User: The target is a DUF4844 domain-containing protein from Hymenobacter, and the binder is a nanobody. How does the starting design sit on it?

Target: MNGLIHKLEAYKSRDNFPVKEWANRGLMPSDDDIRQGMNLAVSEFADFLIAQISDGTIEPVDLQDKVQEYFDERDNYDFDTEEREYIVDVQCELVQLVGVNCGDLLF

Starting design: QVQLQESGGGLVQPGGSLRLSCAASGRTDGILAGSWFRQAPGKEREFVAVADRRGDRTFYADSVQGRFTVSRDDAKNTVYLQMNSLKPEDTAVYYCAIYVQVGPISSERYWGQGTQVTVSA

Computed backbone of the complex, before any changes:
Amino acid sequence: MNGLIHKLEAYKSRDNFPVKEWANRGLMPSDDDIRQGMNLAVSEFADFLIAQISDGTIEPVDLQDKVQEYFDERDNYDFDTEEREYIVDVQCELVQLVGVNCGDLLF
Amino acid sequence: QVQLQESGGGLVQPGGSLRLSCAASGRTDGILAGSWFRQAPGKEREFVAVADRRGDRTFYADSVQGRFTVSRDDAKNTVYLQMNSLKPEDTAVYYCAIYVQVGPISSERYWGQGTQVTVSA
Repeated sequence: MNGLIHKLEAYKSRDNFPVKEWANRGLMPSDDDIRQGMNLAVSEFADFLIAQISDGTIEPVDLQDKVQEYFDERDNYDFDTEEREYIVDVQCELVQLVGVNCGDLLF
Repeated sequence: QVQLQESGGGLVQPGGSLRLSCAASGRTDGILAGSWFRQAPGKEREFVAVADRRGDRTFYADSVQGRFTVSRDDAKNTVYLQMNSLKPEDTAVYYCAIYVQVGPISSERYWGQGTQVTVSA
């Protein structure tokens, strides 16, 4: 539990969208302020996941449903298509850490 | 479907210049970015340059910054790479790539066939 929470916390304190990795995707890196907002979106999702698993009683199927509910309630109008896609790629890394199948999620 | 055709490669001496072109055809509405990659023998494909959907903003790999210029002509659906002050290390097959929006948060990347650039004394 502490090790998993530590891994999720790491996503809150790093740059998840480094300019060089963005370029490896063949896309134009977004401005620093937009990338800061993208990292905030990841941090908020990491906090959400930490809250769900800190309970210690949530079952894997219930976690999957909670994650889907999270995405159903979120609106990313502030981001363009490639930015949203990249945020989702990072959020998929996070859900895989907690045993959620990203392929079954609807974004 | 999008098809990409690169042209403009060839043999050039160090210090010389070449201009690569990448013409896109087919369903070209929704293009998000145009970029160039290169692959030298025995190496992985690496990023070179990218221009955003309007061509107003550009970004370059450190190794080509100041020597290469990427641009777009939206009327012709064409992406260009102007390569100046060429070095032997620039020898590679150059690939054009275009990102096209296919859904609200999804895109597809299309690759050209590649064009050979050889820089040799």

Reply: It has no reliable predicted placement. All structures and effects on binding described here come from computation, not from experiments. Residues are numbered sequentially along each chain, without an antibody scheme. Each design is compared with the parent sequence, meaning the best one so far.

User: What do L32N in CDR1 and R57Y in CDR2 do?

Reply: They are predicted to destabilize the complex. A hydrophobic side chain becomes polar and a charged one aromatic, but without a dependable pose, no contact explains the result.

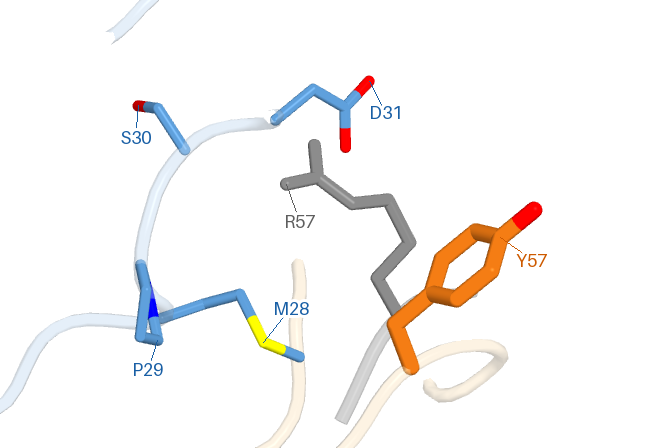
R57Y near target Met28, Pro29, Ser30 and Asp31, with the old side chain gray, the new one orange and target residues blue. Only one of the repeated predictions is pictured each time, with dashes for its possible hydrogen bonds; the discussion ignores those that don't recur across predictions.

User: What about Y99F and S106T in CDR3?

Reply: Predicted stability stays about the same. Removing a hydroxyl and adding a methyl leaves the placement uncertain, and neither edit is kept.

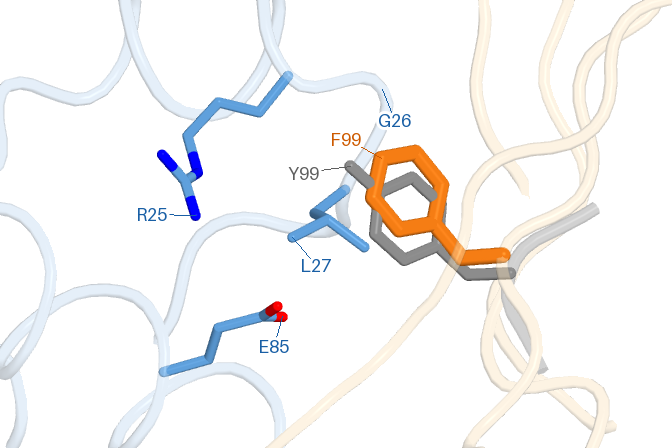
Y99F near target Arg25, Gly26, Leu27 and Glu85.

User: And L32I with V50R?

Reply: This pair is predicted to destabilize the complex. Arginine adds length and charge to CDR2, but the binder remains unplaced, so the cause is unclear.

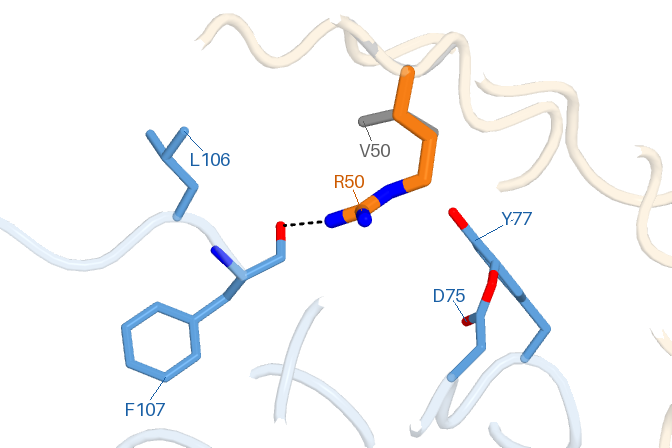
V50R near target Asp75, Tyr77, Leu106 and Phe107, with the old binder laid onto the new pose.

User: How do S35T and S107R fare?

Reply: The prediction is a destabilized complex. Enlarging these serines in CDR1 and CDR3 yields no trustworthy contacts to interpret.

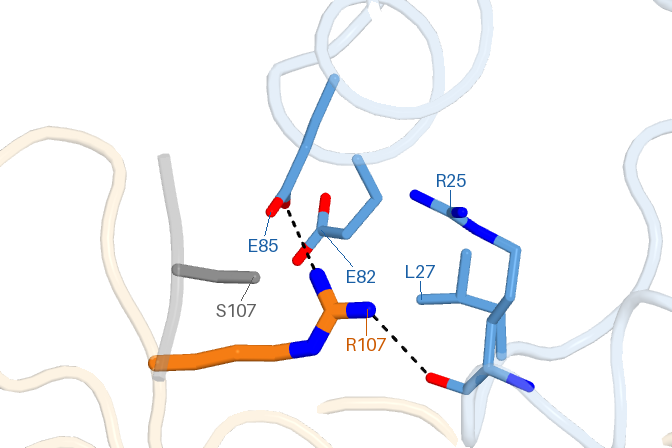
S107R near target Arg25, Leu27, Glu82 and Glu85.

User: What about D52Y with S107D?

Reply: They are expected to destabilize the complex. A negative charge leaves CDR2 and another appears in CDR3, with the pose still unresolved. The starting design remains the parent sequence.

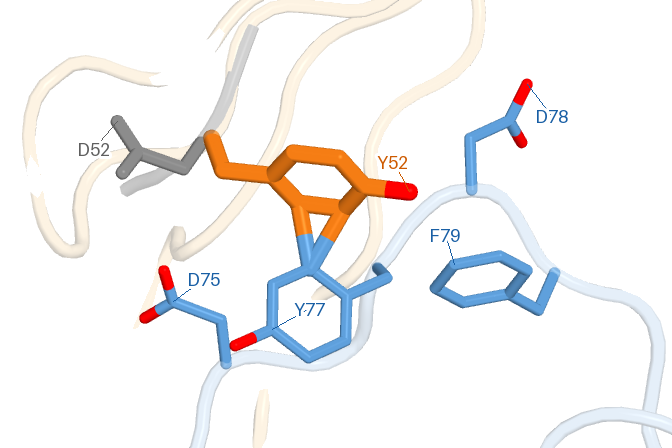
D52Y near target Asp75, Tyr77, Asp78 and Phe79, with the old binder laid onto the new pose.

User: And L32I with P104Y?

Reply: These edits are predicted to stabilize the complex, and both enter the parent sequence. A well-defined pose emerges, with binder Ile32 resting against target Glu82. In CDR3, Tyr104 lies against target Asp75, Tyr77 and Arg84, hydrogen bonds to the Asp75 backbone, and bonds to Arg84 through its own backbone.

Tyrosine offers a broad ring, a hydroxyl and a freer backbone than proline, which plausibly suits this polar patch. Neither edit appears alone, however, so the credit cannot be divided.

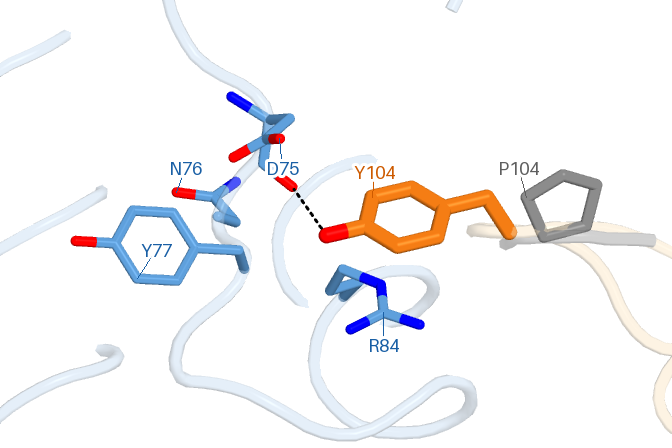
P104Y near target Asp75, Asn76, Tyr77 and Arg84.

User: What do Q101M and Y104V do?

Reply: They are predicted to destabilize the complex. In the parent sequence, Gln101 touches and hydrogen bonds to target Thr81. Methionine lacks its amide, and valine lacks the ring and hydroxyl of binder Tyr104. Either loss could explain why the pose becomes uncertain.

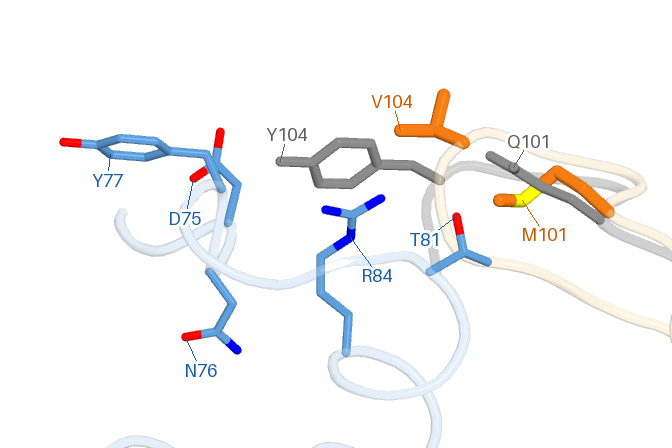
Y104V and Q101M laid onto the earlier pose, near target Asp75, Tyr77, Thr81 and Arg84.

User: How about S107D and R109I?

Reply: Strong destabilization is predicted, with no reliable pose. Binder Ser107 ordinarily hydrogen bonds to target Glu85, and binder Arg109 to the backbone of target Arg25. Aspartate may repel the glutamate, while isoleucine's side chain cannot hydrogen bond.

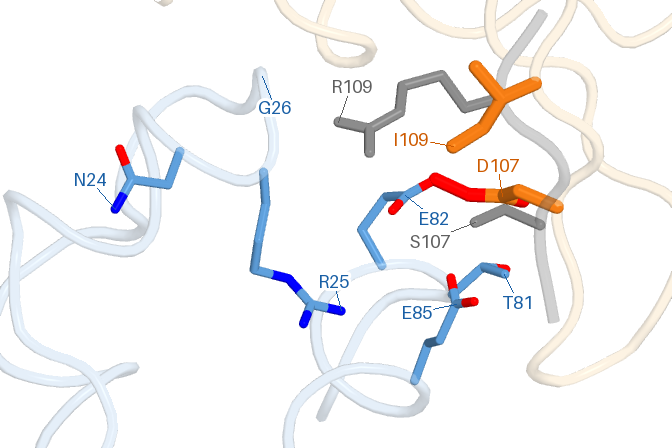
S107D and R109I near target Asn24, Arg25, Glu82 and Glu85.

User: And R57I with Y104S?

Reply: The pair is predicted to destabilize the complex greatly, leaving its geometry unclear. Arg57 of the parent sequence lies against target Met28, hydrogen bonds to the Pro29 backbone and forms a salt bridge with Asp31. Isoleucine cannot supply those polar links, and serine is probably too small to replace binder Tyr104.

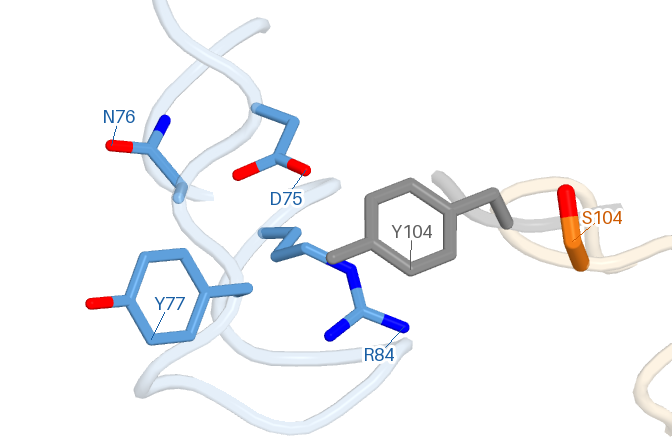
Y104S laid onto the earlier pose, near target Asp75, Tyr77 and Arg84.

User: What happens with Y104L and S107D?

Reply: The modelled complex is sharply destabilized and has no settled pose. Leucine keeps some bulk but lacks tyrosine's reach toward target Asp75, and aspartate again risks repelling target Glu85.

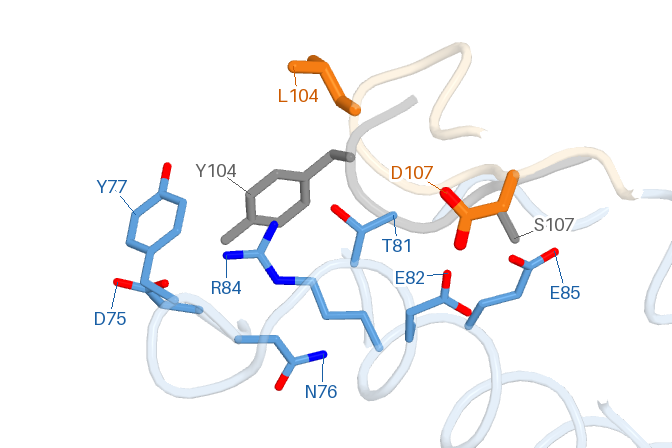
Y104L and S107D near target Asp75, Tyr77, Arg84 and Glu85.

User: What about R57K with Y104V?

Reply: These are predicted to destabilize the complex. Lysine retains the charge that pairs with target Asp31, but the placement is too doubtful to show whether that bridge survives. Losing the tyrosine ring may matter too.

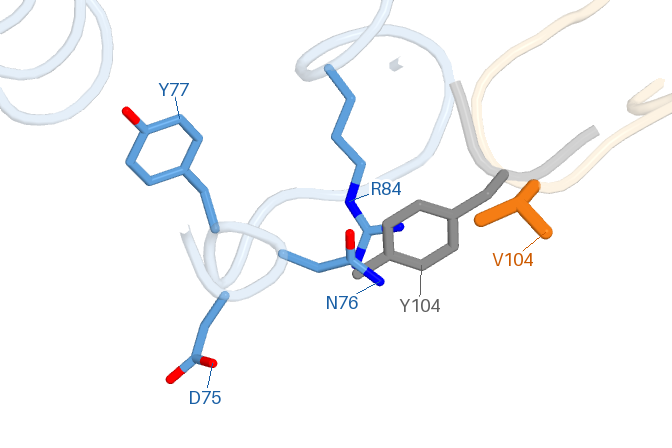
Y104V near target Asp75, Asn76, Tyr77 and Arg84.

User: And T58N with Y104Q?

Reply: Destabilization is predicted, along with an uncertain pose. Binder Thr58 only grazes target Met28 in the parent sequence, so trading the ring at 104 for a flexible amide seems the likelier cause.

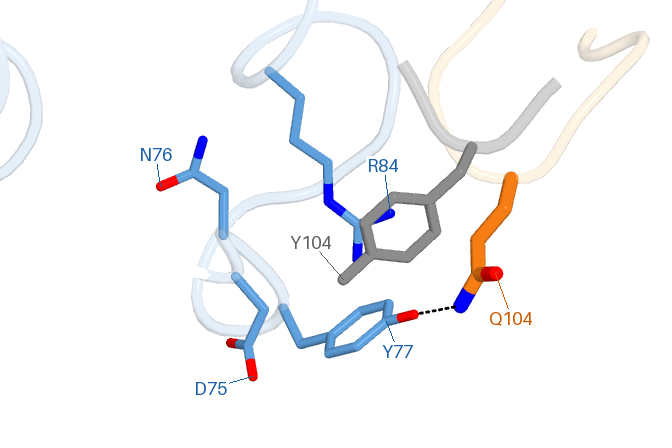
Y104Q near target Asp75, Asn76, Tyr77 and Arg84.

User: How do Y104V and R109V fare?

Reply: They are expected to destabilize the complex, and no clear placement remains. The original residues hydrogen bond to the target backbone at Asp75 and Arg25 respectively, which valine side chains cannot do.

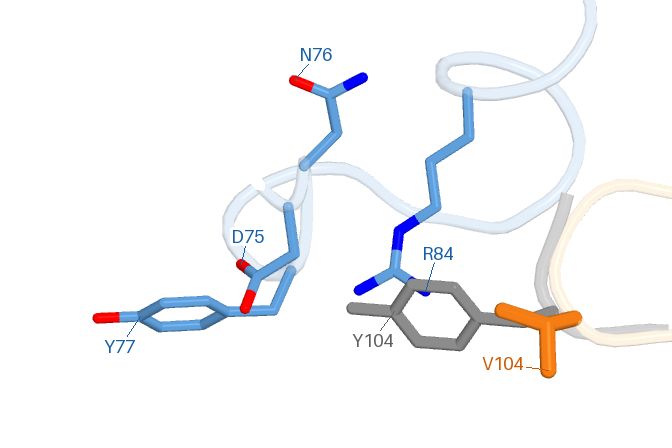
Y104V near target Asp75, Asn76, Tyr77 and Arg84.

User: What about F59N and Y104F?

Reply: They are predicted to destabilize the complex severely, leaving the pose unresolved. Binder Phe59 normally covers target Val19, Met28 and Pro29, a nonpolar patch that probably suits asparagine poorly. Phenylalanine at 104 drops only the hydroxyl, but this pairing cannot isolate that cost.

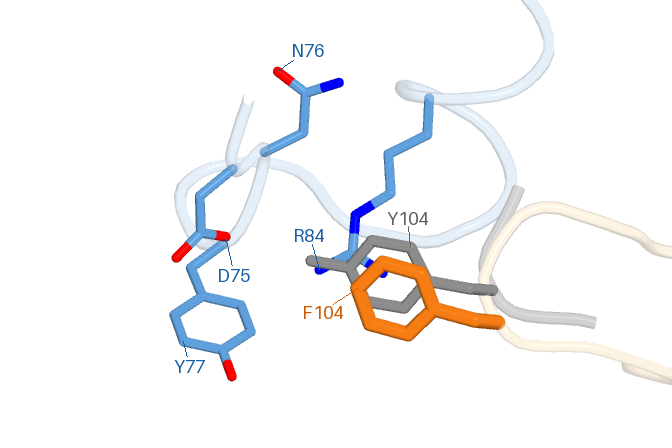
Y104F near target Asp75, Asn76, Tyr77 and Arg84.

User: And S35H with Q101H?

Reply: The prediction is a strongly destabilized complex with no dependable pose. Binder Ser35 sits against target Gly26, where a ring may not fit, and histidine at 101 may miss glutamine's bond to target Thr81. The parent sequence still carries only L32I and P104Y.

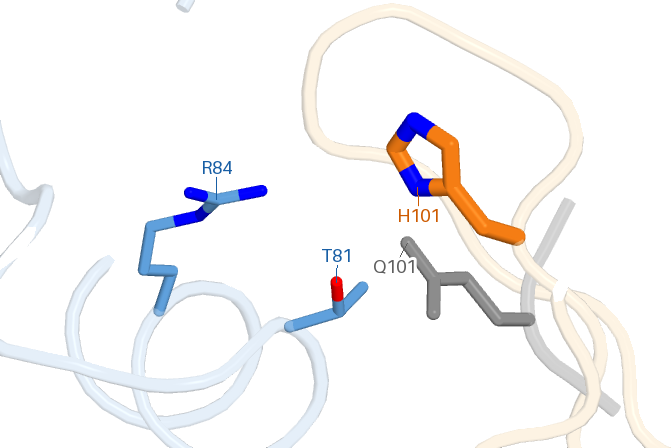
Q101H near target Thr81 and Arg84.

User: What do I32R and I105S do?

Reply: They are predicted to stabilize the complex greatly, and both are kept. Binder Arg32 preserves isoleucine's contact with target Glu82 and adds a salt bridge to it. Binder Ile105 touches target Arg84, Val88 and Phe107, whereas serine keeps only Arg84 but hydrogen bonds to it.

Elsewhere, binder Phe47 meets target Gly26, and binder Arg53 gains a hydrogen bond to target Ser30 and contact with Asp80. Binder Phe59 leaves target Val19, and binder Ser107 loses a hydrogen bond to target Glu85. Better polar matching plausibly outweighs these losses, though each edit's share is unknown.

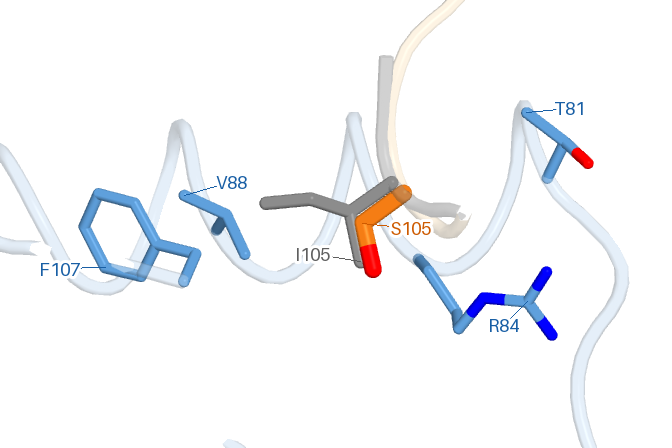
I105S near target Thr81, Arg84, Val88 and Phe107.

User: How about Y99W and S105L?

Reply: This pair is predicted to destabilize the complex and is not kept. Like tyrosine, binder Trp99 bonds to the backbone of target Arg25 and touches Leu27, but its other packing shifts from Arg25 to Glu82. Binder Leu105 merely brushes target Thr81 and Arg84, without serine's hydrogen bond. Binder Phe47 and Gln101 also lose target Gly26 and Thr81 respectively, suggesting that the added bulk disturbs the fit.

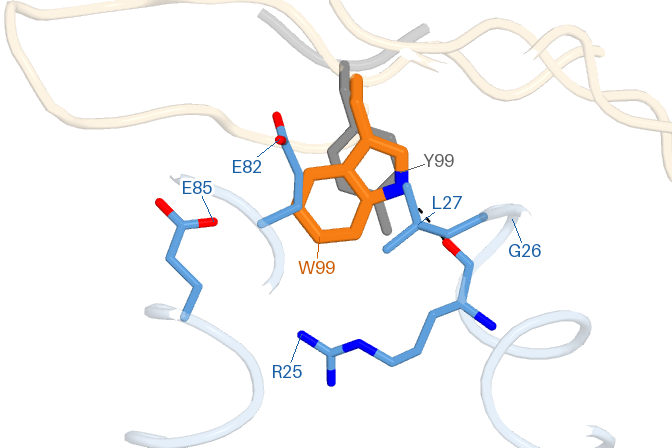
Y99W near target Arg25, Leu27, Glu82 and Glu85.

User: And Y99R with S106K?

Reply: These edits are predicted to stabilize the complex and join the parent sequence. Binder Arg99 keeps the bond to target Arg25's backbone and the Leu27 contact, trades packing against Arg25 for Glu82, and adds a salt bridge to Glu85. Binder Lys106, like serine, only skims target Thr81 and Glu85.

Binder Ser107 switches a hydrogen bond from target Glu82 to Glu85, and binder Tyr104 regains its bond to the backbone of target Asp75. The salt bridge is a plausible explanation, although lysine's charge may also help near this acidic helix.

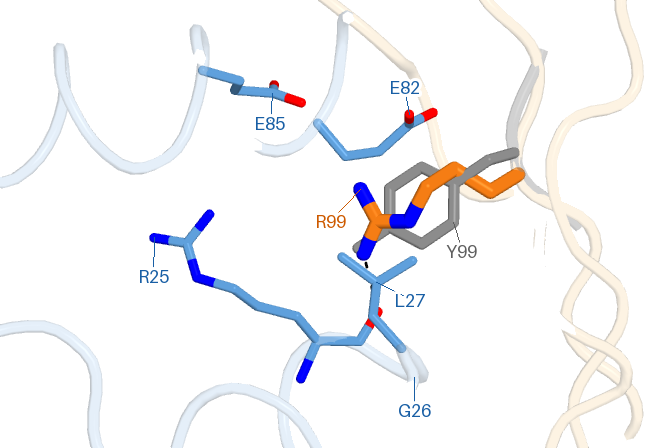
Y99R near target Arg25, Leu27, Glu82 and Glu85.

User: Which design is best overall?

Reply: The one carrying L32R, Y99R, P104Y, I105S and S106K. Together they are predicted to stabilize the complex greatly relative to the start, with a confidently modelled interface.

Final design: QVQLQESGGGLVQPGGSLRLSCAASGRTDGIRAGSWFRQAPGKEREFVAVADRRGDRTFYADSVQGRFTVSRDDAKNTVYLQMNSLKPEDTAVYYCAIRVQVGYSKSERYWGQGTQVTVSA

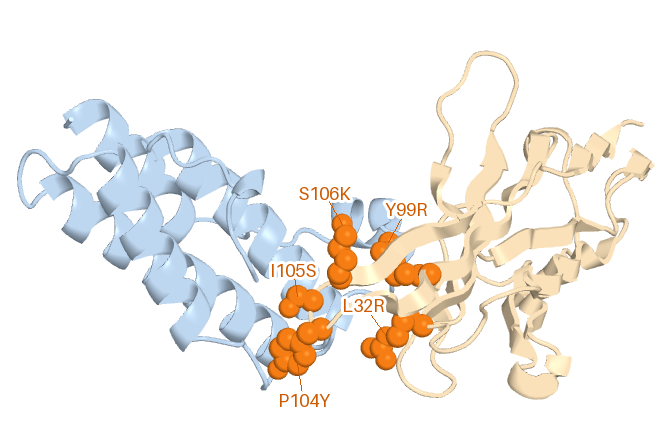
The whole final complex, with the target pale blue, the binder pale orange and side chains that differ from the start as orange spheres.

User: What does this target want from a binder?

Reply: The predictions favor positive side chains facing its acidic residues. Binder Arg32 pairs with target Glu82, Arg53 with target Asp80, Glu82 and Glu83, Arg57 with target Asp31, and Arg99 with target Glu85.

In CDR3, they favor tyrosine at 104 against target Asp75 and Arg84, a small residue at 105, and hydrogen bonding from Gln101, Ser107 and Arg109. The target stretch from Ala23 to Pro29 is covered by the binder's nonpolar Phe37, Phe47, Val50 and Phe59, along with small Ser35 and hydrogen-bonding Asp52.

On the binder, they disfavor aspartate at 107, extra bulk at 35, and replacing Tyr104, Arg57, Gln101 or Arg109. Because every design changes two residues at once, these preferences for single positions remain inferences.